Mutational analysis of a minibinder against a response regulator receiver

The target was a response regulator receiver from Verrucomicrobiota, possibly one domain of a larger protein. Its binding site spanned helices and adjoining loops, with a mixture of charged and hydrophobic side chains.

Target sequence: MAKILIADDEESVLEVVKRILAVDGHEVIEARDGEEAIRKIRTEKPAVALIDLFMPRKEGLETIMQLRKTCPELKIIAVSGGNPTHGMSFLEMATRLGAHRTMAKPFSMEDLRSTIAELLAEGA

Starting sequence of the 67-residue minibinder: MKPLKVSEVEDEDYKMKVYYYPRSLYEKLEKIFKELGLGIVSKIDEKTYLALSKDKEEARVIIVTKK

This is the structural model for those sequences.
């Protein structure tokens, strides 16, 4: 059981993630943009954050870089709703900028749960 | 074309600059990227990446430079 933050402006994504993570008894903290995510991470100090790359008011890649700088113990999963048909994807850039894992939407329940379990074990 | 704001973040390995535009300009920015032969994420030289993103409210041009 751990405290997990999800930053996404889509209510349906937030609800799905909450339901998936409740299976393992995780506490879920929601944020709807990158600035809200940063504020809540600083106060709630979650072990893992899922950061959607396409949120308003603060760019997702910018958010990841800032979190890596200010919260180095936080494990970051970068999340994207799809890949471009050309060039380097946003998920690949997120990895370069310090995300510990990447996931494309829609989520597999098993993949999300196992990815979080892996990251929590690394922090132990 | 004048951005609504510009933000910067920098760590040991990278510098990032983000230009924020109204969402209504995304299609114009996308056309410019296509005319330049750029995808939505492109490595334009050994150290520099350009990216174009959007959400419901904004379009963003992102420049990442490797130190």
């Amino acid at each position: 059981m751990a405290k997990i933050l999800i930053a996404d402006d889509e209510e349906s994504v937030l609800e799905v993630v909450k339901r998936i993570l409740a299976v393992d008894g995780h506490e879920v903290i929601e944020a709807r943009d990158g600035e809200e995510a940063i504020r809540k991470i600083r106060t709630e100090k979650p072990a893992v954050a899922l950061i959607d790359l396409f949120m308003p008011r603060k760019e997702g890649l910018e958010t990841i870089m800032q979190l890596r700088k200010t919260c180095p113990e936080l494990k970051i999963i970068a999340v994207s709703g799809g890949n471009p048909t050309h060039g380097m994807s946003f998920l690949e850039m997120a990895t370069r900028l310090g995300a510990h894992r990447t996931m494309a939407k829609p989520f597999s329940m098993e993949d999300l749960r196992s990815t979080i379990a892996e990251l929590l074990a690394e922090g132990a | 074309m004048k951005p609504l704001k510009v933000s910067e973040v920098e760590d040991e390995d990278y510098k990032m600059k983000v230009y924020y535009y109204p969402r209504s300009l995304y299609e114009k920015l996308e056309k410019i990227f296509k005319e330049l032969g750029l995808g939505i994420v492109s490595k334009i030289d050994e150290k520099t990446y350009l990216a174009l993103s959007k959400d419901k409210e904004e379009a963003r041009v992102i420049i990442v430079t490797k130190k």

The binder faced the site with five strands and their loops. The target offered a loop running from Leu53 to Glu59, a helix bearing Leu61, Glu62 and Met65, and a stretch including Met88, Phe90, Met93 and Arg96. All structures and effects came from comparing computed models, and none was measured. Each round mutated the best binder so far, called the reference.

In round 1, the predicted consequence of Glu57Asn was weaker binding. This binder loop glutamate had rested against target Pro56 and formed a salt bridge with target Arg57. The shorter, neutral asparagine only grazed the proline. A new salt bridge between binder Lys56 and target Asp9 apparently did not make up for these losses.

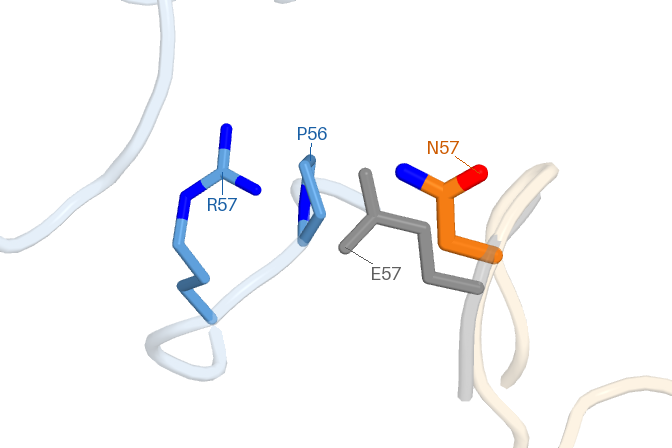
Glu57Asn, with the old side chain in gray, the new one in orange, and target Pro56 and Arg57 in blue. The close-ups each come from a single predicted structure, whose polar contacts are dashed; the text goes by what most predictions agree on, which may be fewer bonds.

Round 2 concerned Met16Gln/Val41Ile/Ala51Met, which was predicted to hurt binding severely. Binder Met16 had contacted target Leu61, Glu62 and Met65, while binder Val41 and Ala51 both met target Phe90. The variant could not be placed reliably, so its contacts were unknown. Added polarity against the helix or crowding near the phenylalanine may have been responsible.

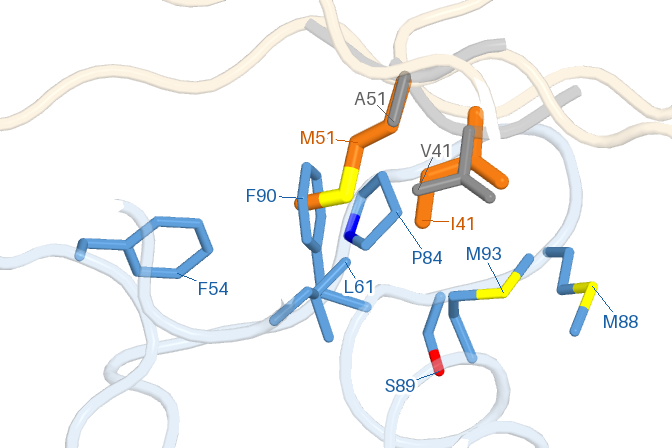
Val41Ile and Ala51Met overlaid on the reference pose, with target residues including Met88, Phe90 and Met93.

The round 3 variant, Met16Arg/Tyr49His/Glu58Lys, was modelled as a far looser binder than the reference. Binder Tyr49 had lain against target Met88, Met93 and Arg96, and binder Glu58 had hydrogen-bonded to the backbone of target Arg57. Again no dependable arrangement emerged. Both replacements of binder Met16 were polar, suggesting a need for a hydrophobic side chain there, although neither was tested alone.

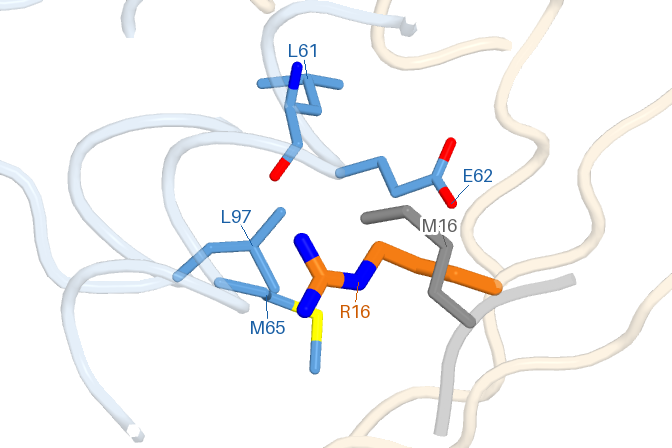
Met16Arg overlaid on the reference pose, with target Leu61, Glu62, Met65 and Leu97.

In round 4, Glu10Gln/Tyr20Val/Ile62Tyr was expected to weaken binding greatly. Valine on strand 2 lost the hydrogen bonds that binder Tyr20 had made to target Glu62 and the target Glu59 backbone. Binder position 10 also lost its backbone hydrogen bond to target Lys69. The new Tyr62 bonded to target Glu59, but other contacts on strands 1 and 2 disappeared, suggesting that the sheet had shifted.

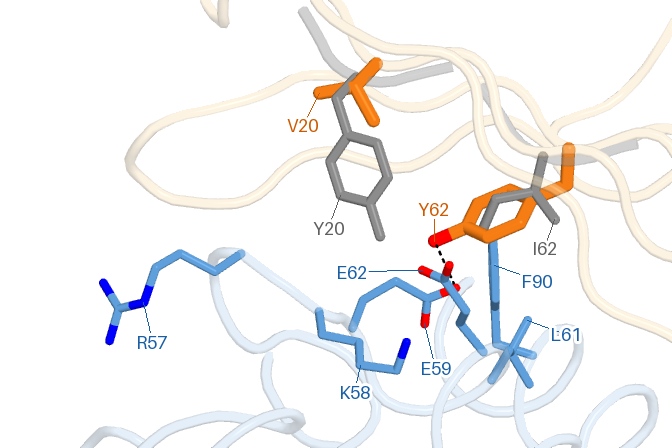
Ile62Tyr and Tyr20Val, with target residues including Glu59, Glu62 and Phe90.

When introduced in round 5, Lys5Pro/Leu52Trp/Lys54Leu strongly impaired predicted binding. Proline removed the hydrogen bond from binder Lys5 to the backbone of target Arg57, whereas binder positions 52 and 54 had little target contact before or after. The binder's Asp55 and Glu57 also lost their packing against the target loop. Proline, which lacks a backbone amide hydrogen, may have distorted strand 1, but its effect was not isolated.

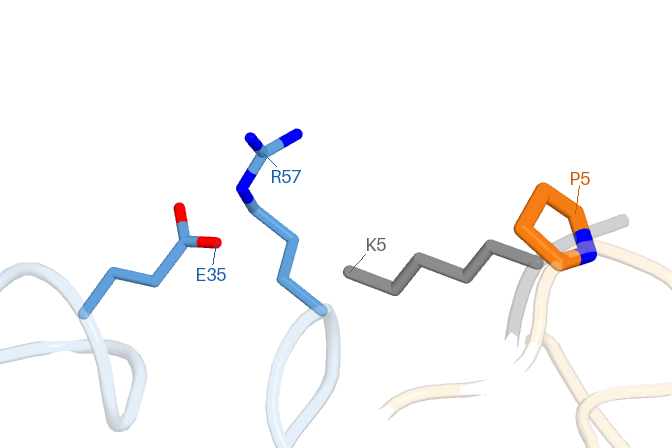
Lys5Pro, with target Glu35 and Arg57.

In round 6, the computed result of Gly39Asn/Ala51Val/Ile62Leu was stronger binding, and this variant replaced the starting design as the reference. Binder Val51, on strand 4, kept the contact with target Phe90 while offering more hydrophobic surface. Binder Leu62, on strand 5, stayed against target Glu59 but exchanged target Phe90 for Leu61. Binder Asn39 made no stable contact, and binder Val64 lost its packing against target Met93. A better hydrophobic fit was a plausible explanation, though no single mutation could be credited.

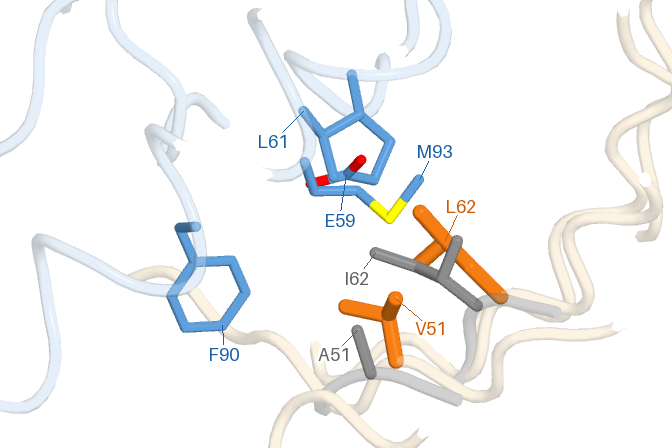
Ile62Leu and Ala51Val, with target Glu59, Leu61, Phe90 and Met93.

Round 7 turned to Tyr20His/Ser53His/Leu62Lys, which hurt modelled binding badly. Binder His20 kept none of the tyrosine's contacts. Binder His53 exchanged the serine's hydrogen bond to target Glu59 for one to the target Leu53 backbone. Binder Lys62 formed a salt bridge with target Glu59 but left target Leu61. The new polar contacts seemed insufficient to offset what was lost.

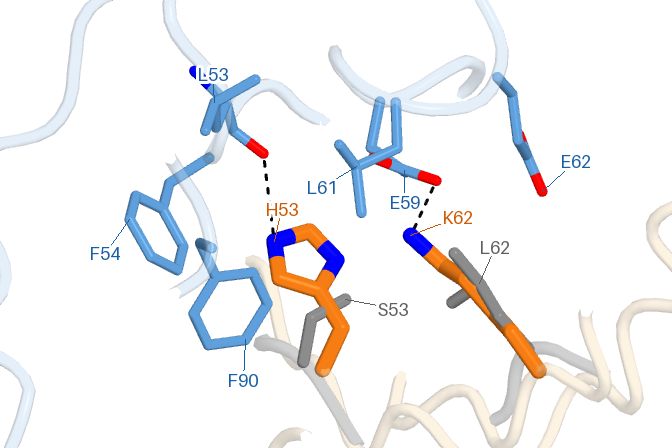
Ser53His and Leu62Lys, with target residues including Leu53, Glu59 and Leu61.

The round 8 variant, Asp11Asn/Tyr20Asn/Glu57Asp, was predicted to bind more loosely than the reference. Binder Asn11 still met target Met65, but binder Asn20 made no lasting contact. Binder Asp57 retained its negative charge yet lost the salt bridge to target Arg57 and most of its contact with target Pro56. This suggested that glutamate's extra reach mattered, although the change at position 20 could also have contributed.

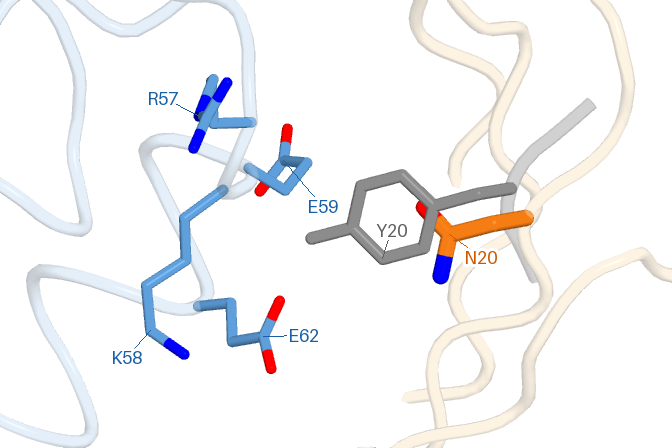
Tyr20Asn, with target Arg57, Lys58, Glu59 and Glu62.

In round 9, Leu52Phe/Leu62Phe/Val64Leu was expected to reduce binding sharply. Binder Phe62 added target Phe90 to the leucine's partners, binder Leu64 settled against target Leu97, and binder position 52 stayed peripheral. Target Met93 also gained packing, while binder Val18 lost target Glu59. These contacts, mostly gains, did not explain the large decline.

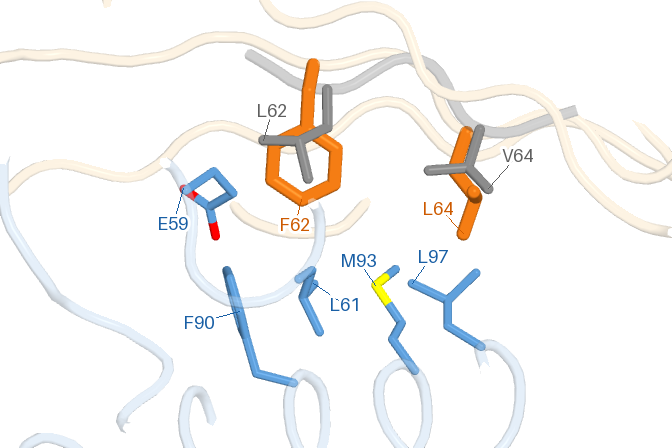
Leu62Phe and Val64Leu, with target residues including Leu61, Phe90 and Leu97.

When introduced alone in round 10, Tyr20Trp had essentially no effect on predicted binding, and the reference was kept. Tryptophan lay along target Arg57, Lys58 and Glu59 without the tyrosine's hydrogen bonds, and binder Lys5 and Arg60 lost bonds to the target backbone. Broader packing may have compensated, or those bonds may have contributed little.

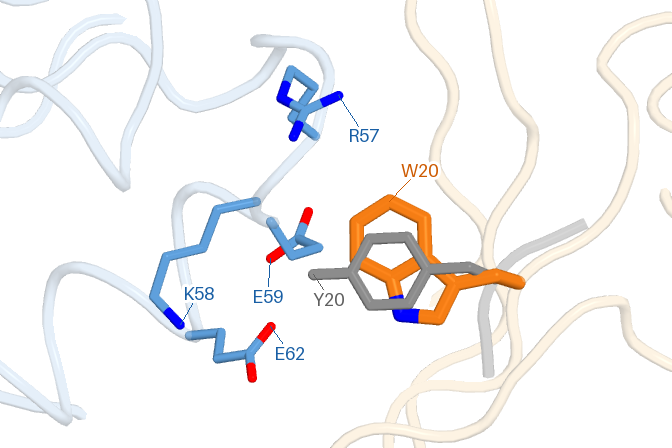
Tyr20Trp, with target Arg57, Lys58, Glu59 and Glu62.

In round 11, the predicted consequence of Ser7Thr/Ile40Leu/Lys54Arg was stronger binding, and all three mutations were carried forward. Each kept its predecessor's role: binder Thr7 hydrogen-bonded to target Glu62, binder Leu40 lay against target Phe90, and binder Arg54 only brushed target Phe54. Elsewhere, binder Val41 gained target Met93 and binder Val18 lost target Glu59. Strand 3 may have fitted the hydrophobic patch better, but the contacts identified no clear cause.

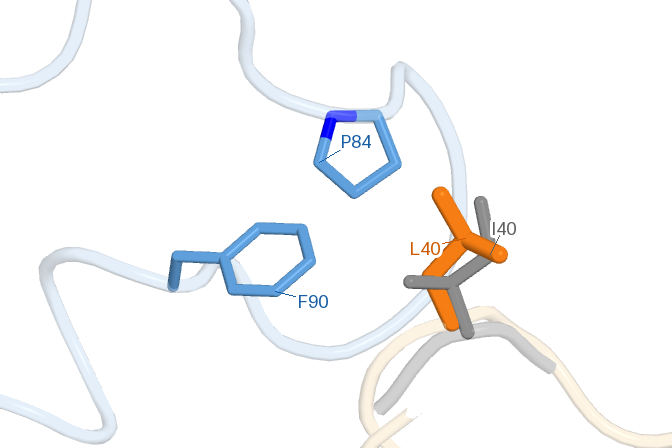
Ile40Leu, with target Pro84 and Phe90.

Round 12 concerned Asp55Ser, which was computed to help binding and gave the new reference. Serine preserved this binder loop's packing against target Met55 and Pro56. Nearby, binder Glu58 gained contact with target Pro56 and binder Arg60 bonded to the target Leu53 backbone, although binder Tyr20 lost target Lys58. The smaller, uncharged side chain probably let the two loops fit together more closely.

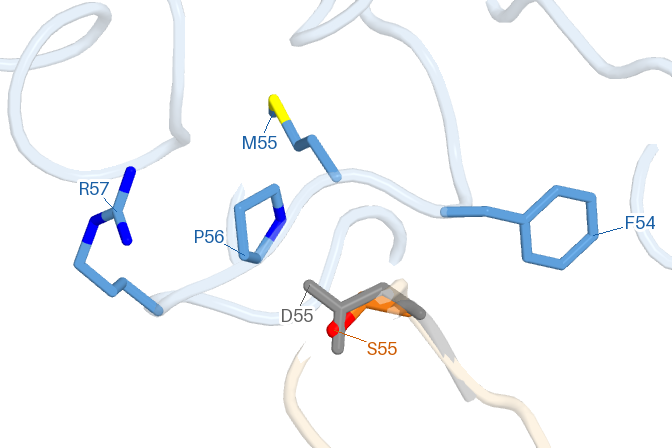
Asp55Ser, with target Phe54, Met55, Pro56 and Arg57.

The round 13 variant, Glu10Asp/Tyr49Phe/Val64Leu, was modelled as binding on par with the reference and was not retained. Binder Asp10 kept the hydrogen bond to target Lys69, as befitted a bond made through the backbone. Binder Phe49 lost the hydrogen bond to target Arg96 but still covered target Met88 and Met93, and binder Leu64 reached target Leu97. The tyrosine hydroxyl therefore appeared dispensable, unless added packing masked its loss.

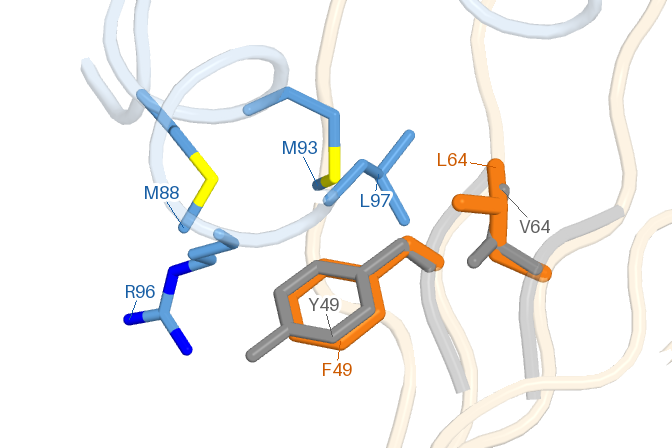
Tyr49Phe and Val64Leu, with target Met88, Met93, Arg96 and Leu97.

In round 14, Arg60Asn was expected to leave binding much as it was, and the reference stood. The strand 5 arginine had formed a salt bridge with target Glu59 and hydrogen bonds to the backbone of target Leu53 and Met55. Asparagine kept only the packing against that glutamate, while binder Tyr20 regained target Lys58. The arginine's polar network apparently gave little net benefit, perhaps because it displaced comparable interactions with water.

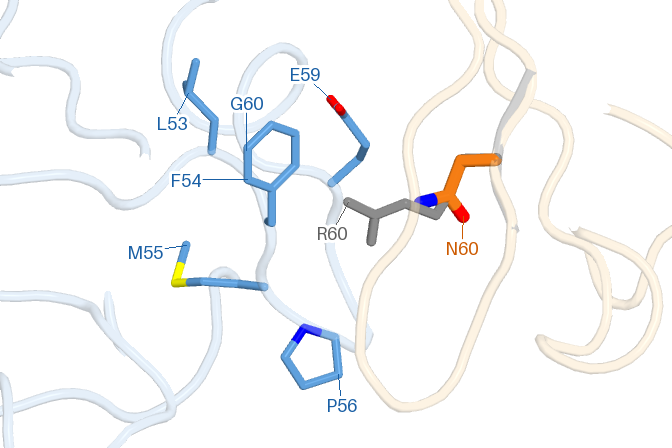
Arg60Asn, with target residues including Leu53, Met55 and Glu59.

When introduced in round 15, Tyr49Glu/Ser53Asn/Arg60Lys greatly impaired computed binding. Binder Glu49 formed a salt bridge with target Arg96 but lost target Met88, and binder Val41 lost both target Met88 and Met93. Binder Asn53 kept the serine's contacts and bonded to the target Leu53 backbone, while binder Lys60 lost that bond and the arginine's salt bridge. Since position 60 had tolerated asparagine, uncovering the methionines or enlarging position 53 seemed the likelier cause.

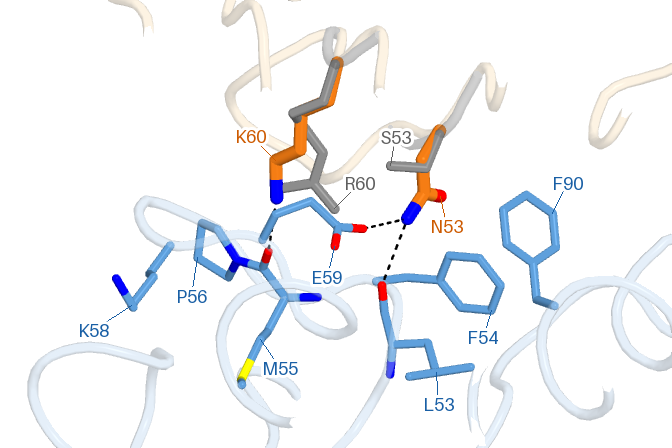
Arg60Lys and Ser53Asn, with target residues including Leu53, Phe54, Met55 and Glu59.

In round 16, the modelled result of Ser53Val/Glu57Ala/Arg60Lys was weaker binding. Binder Val53 remained against target Phe54 and Phe90 but had no hydroxyl to bond with target Glu59. Binder Ala57 lost the salt bridge to target Arg57, although binder Lys60 bonded to that residue's backbone. The decline agreed with the other replacements of binder Glu57 but could not be assigned to it alone.

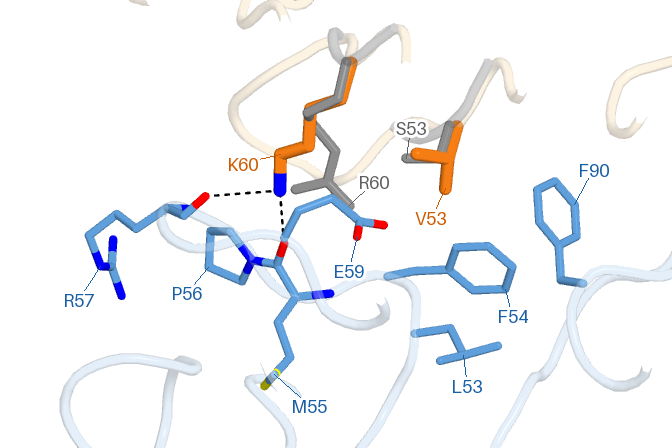
Arg60Lys and Ser53Val, with target residues including Phe54, Arg57, Glu59 and Phe90.

Round 17 turned to Leu52Met/Glu58Tyr/Leu62Glu, which was predicted to hurt binding severely. Binder Glu62 lost target Leu61 and placed a negative charge beside target Glu59, probably causing repulsion. Binder Tyr58 lay against target Arg57 without the former backbone hydrogen bond, and binder Met52 remained marginal. The bond from binder Ser53 to target Glu59 also disappeared, consistent with disruption around that glutamate.

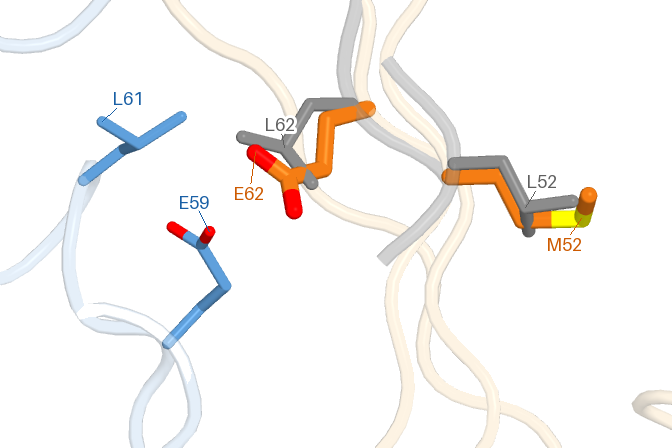
Leu62Glu and Leu52Met, with target Glu59 and Leu61.

The round 18 variant, Val41Ala/Ser53Pro/Glu58Val, was computed to be a far looser binder than the reference. Binder Ala41 still met target Phe90 but fell short of target Met88 and Met93. Binder Pro53 retained only target Phe54, and binder Val58 had no persistent partner. Binder Ser55 also lost its packing, so proline in strand 4 may have displaced the following loop, compounding the loss of hydrophobic contact.

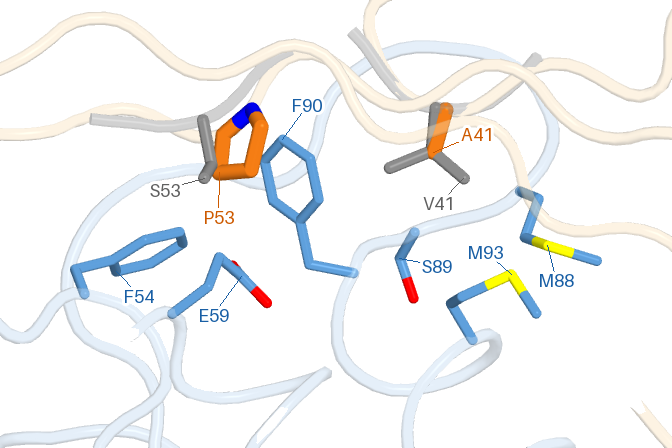
Val41Ala and Ser53Pro, with target residues including Phe54, Met88, Phe90 and Met93.

In round 19, Tyr20Met was expected to leave binding about the same and was not adopted. Methionine only skimmed target Arg57 and Glu59, and the hydrogen bonds from binder Tyr20 and Lys5 were lost. Together with Tyr20Trp, this suggested that those bonds were dispensable. The declines with valine, histidine and asparagine here could have reflected either their shorter reach or the accompanying mutations.

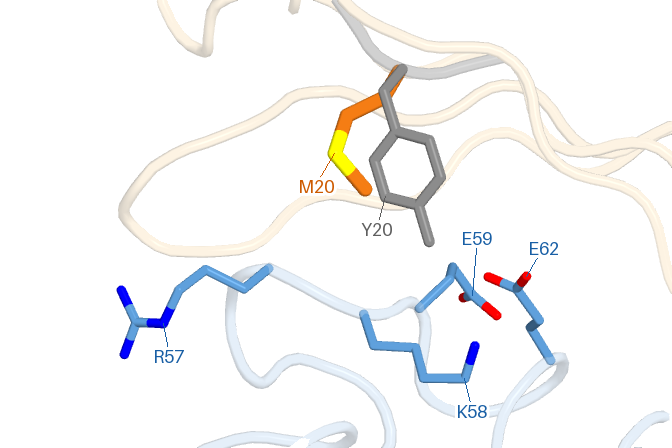
Tyr20Met, with target Arg57, Lys58, Glu59 and Glu62.

The best design overall came from round 12 and carried Ser7Thr/Gly39Asn/Ile40Leu/Ala51Val/Lys54Arg/Asp55Ser/Ile62Leu. It was predicted to bind far better than the starting design, and its interface was modelled with confidence.

Final sequence: MKPLKVTEVEDEDYKMKVYYYPRSLYEKLEKIFKELGLNLVSKIDEKTYLVLSRSKEEARVLIVTKK

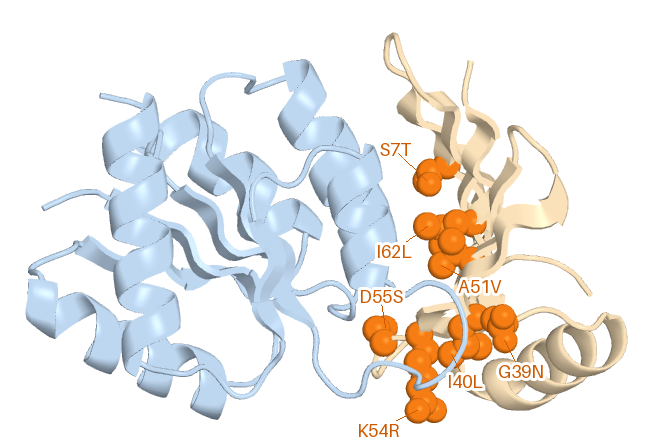
The final complex, with the target in pale blue, the binder in pale orange, and side chains that differ from the start as orange spheres.

Overall, the predictions favored hydrophobic coverage of target Leu61, Met88, Phe90 and Met93, supplied by the aliphatic binder residues Leu40, Val41, Val51 and Leu62 and an aromatic ring at binder position 49. They also favored keeping binder Met16 against the target helix bearing Met65. Along the target loop, they favored a small hydrogen-bonding serine at binder position 53, serine over aspartate at 55, and a glutamate at 57 long enough to reach target Arg57. Of these preferences, only those at 55 and 57 rested on single mutations. Binder position 20 accepted tryptophan or methionine, and position 60 accepted asparagine, despite the loss of polar contacts.

The predictions disfavored shortening or neutralizing binder Glu57. On the less certain evidence of combined mutations, they also disfavored polar residues at binder position 16, histidine or glutamate at 49, charged or aromatic residues at 62, larger residues at 53, and proline within the strands.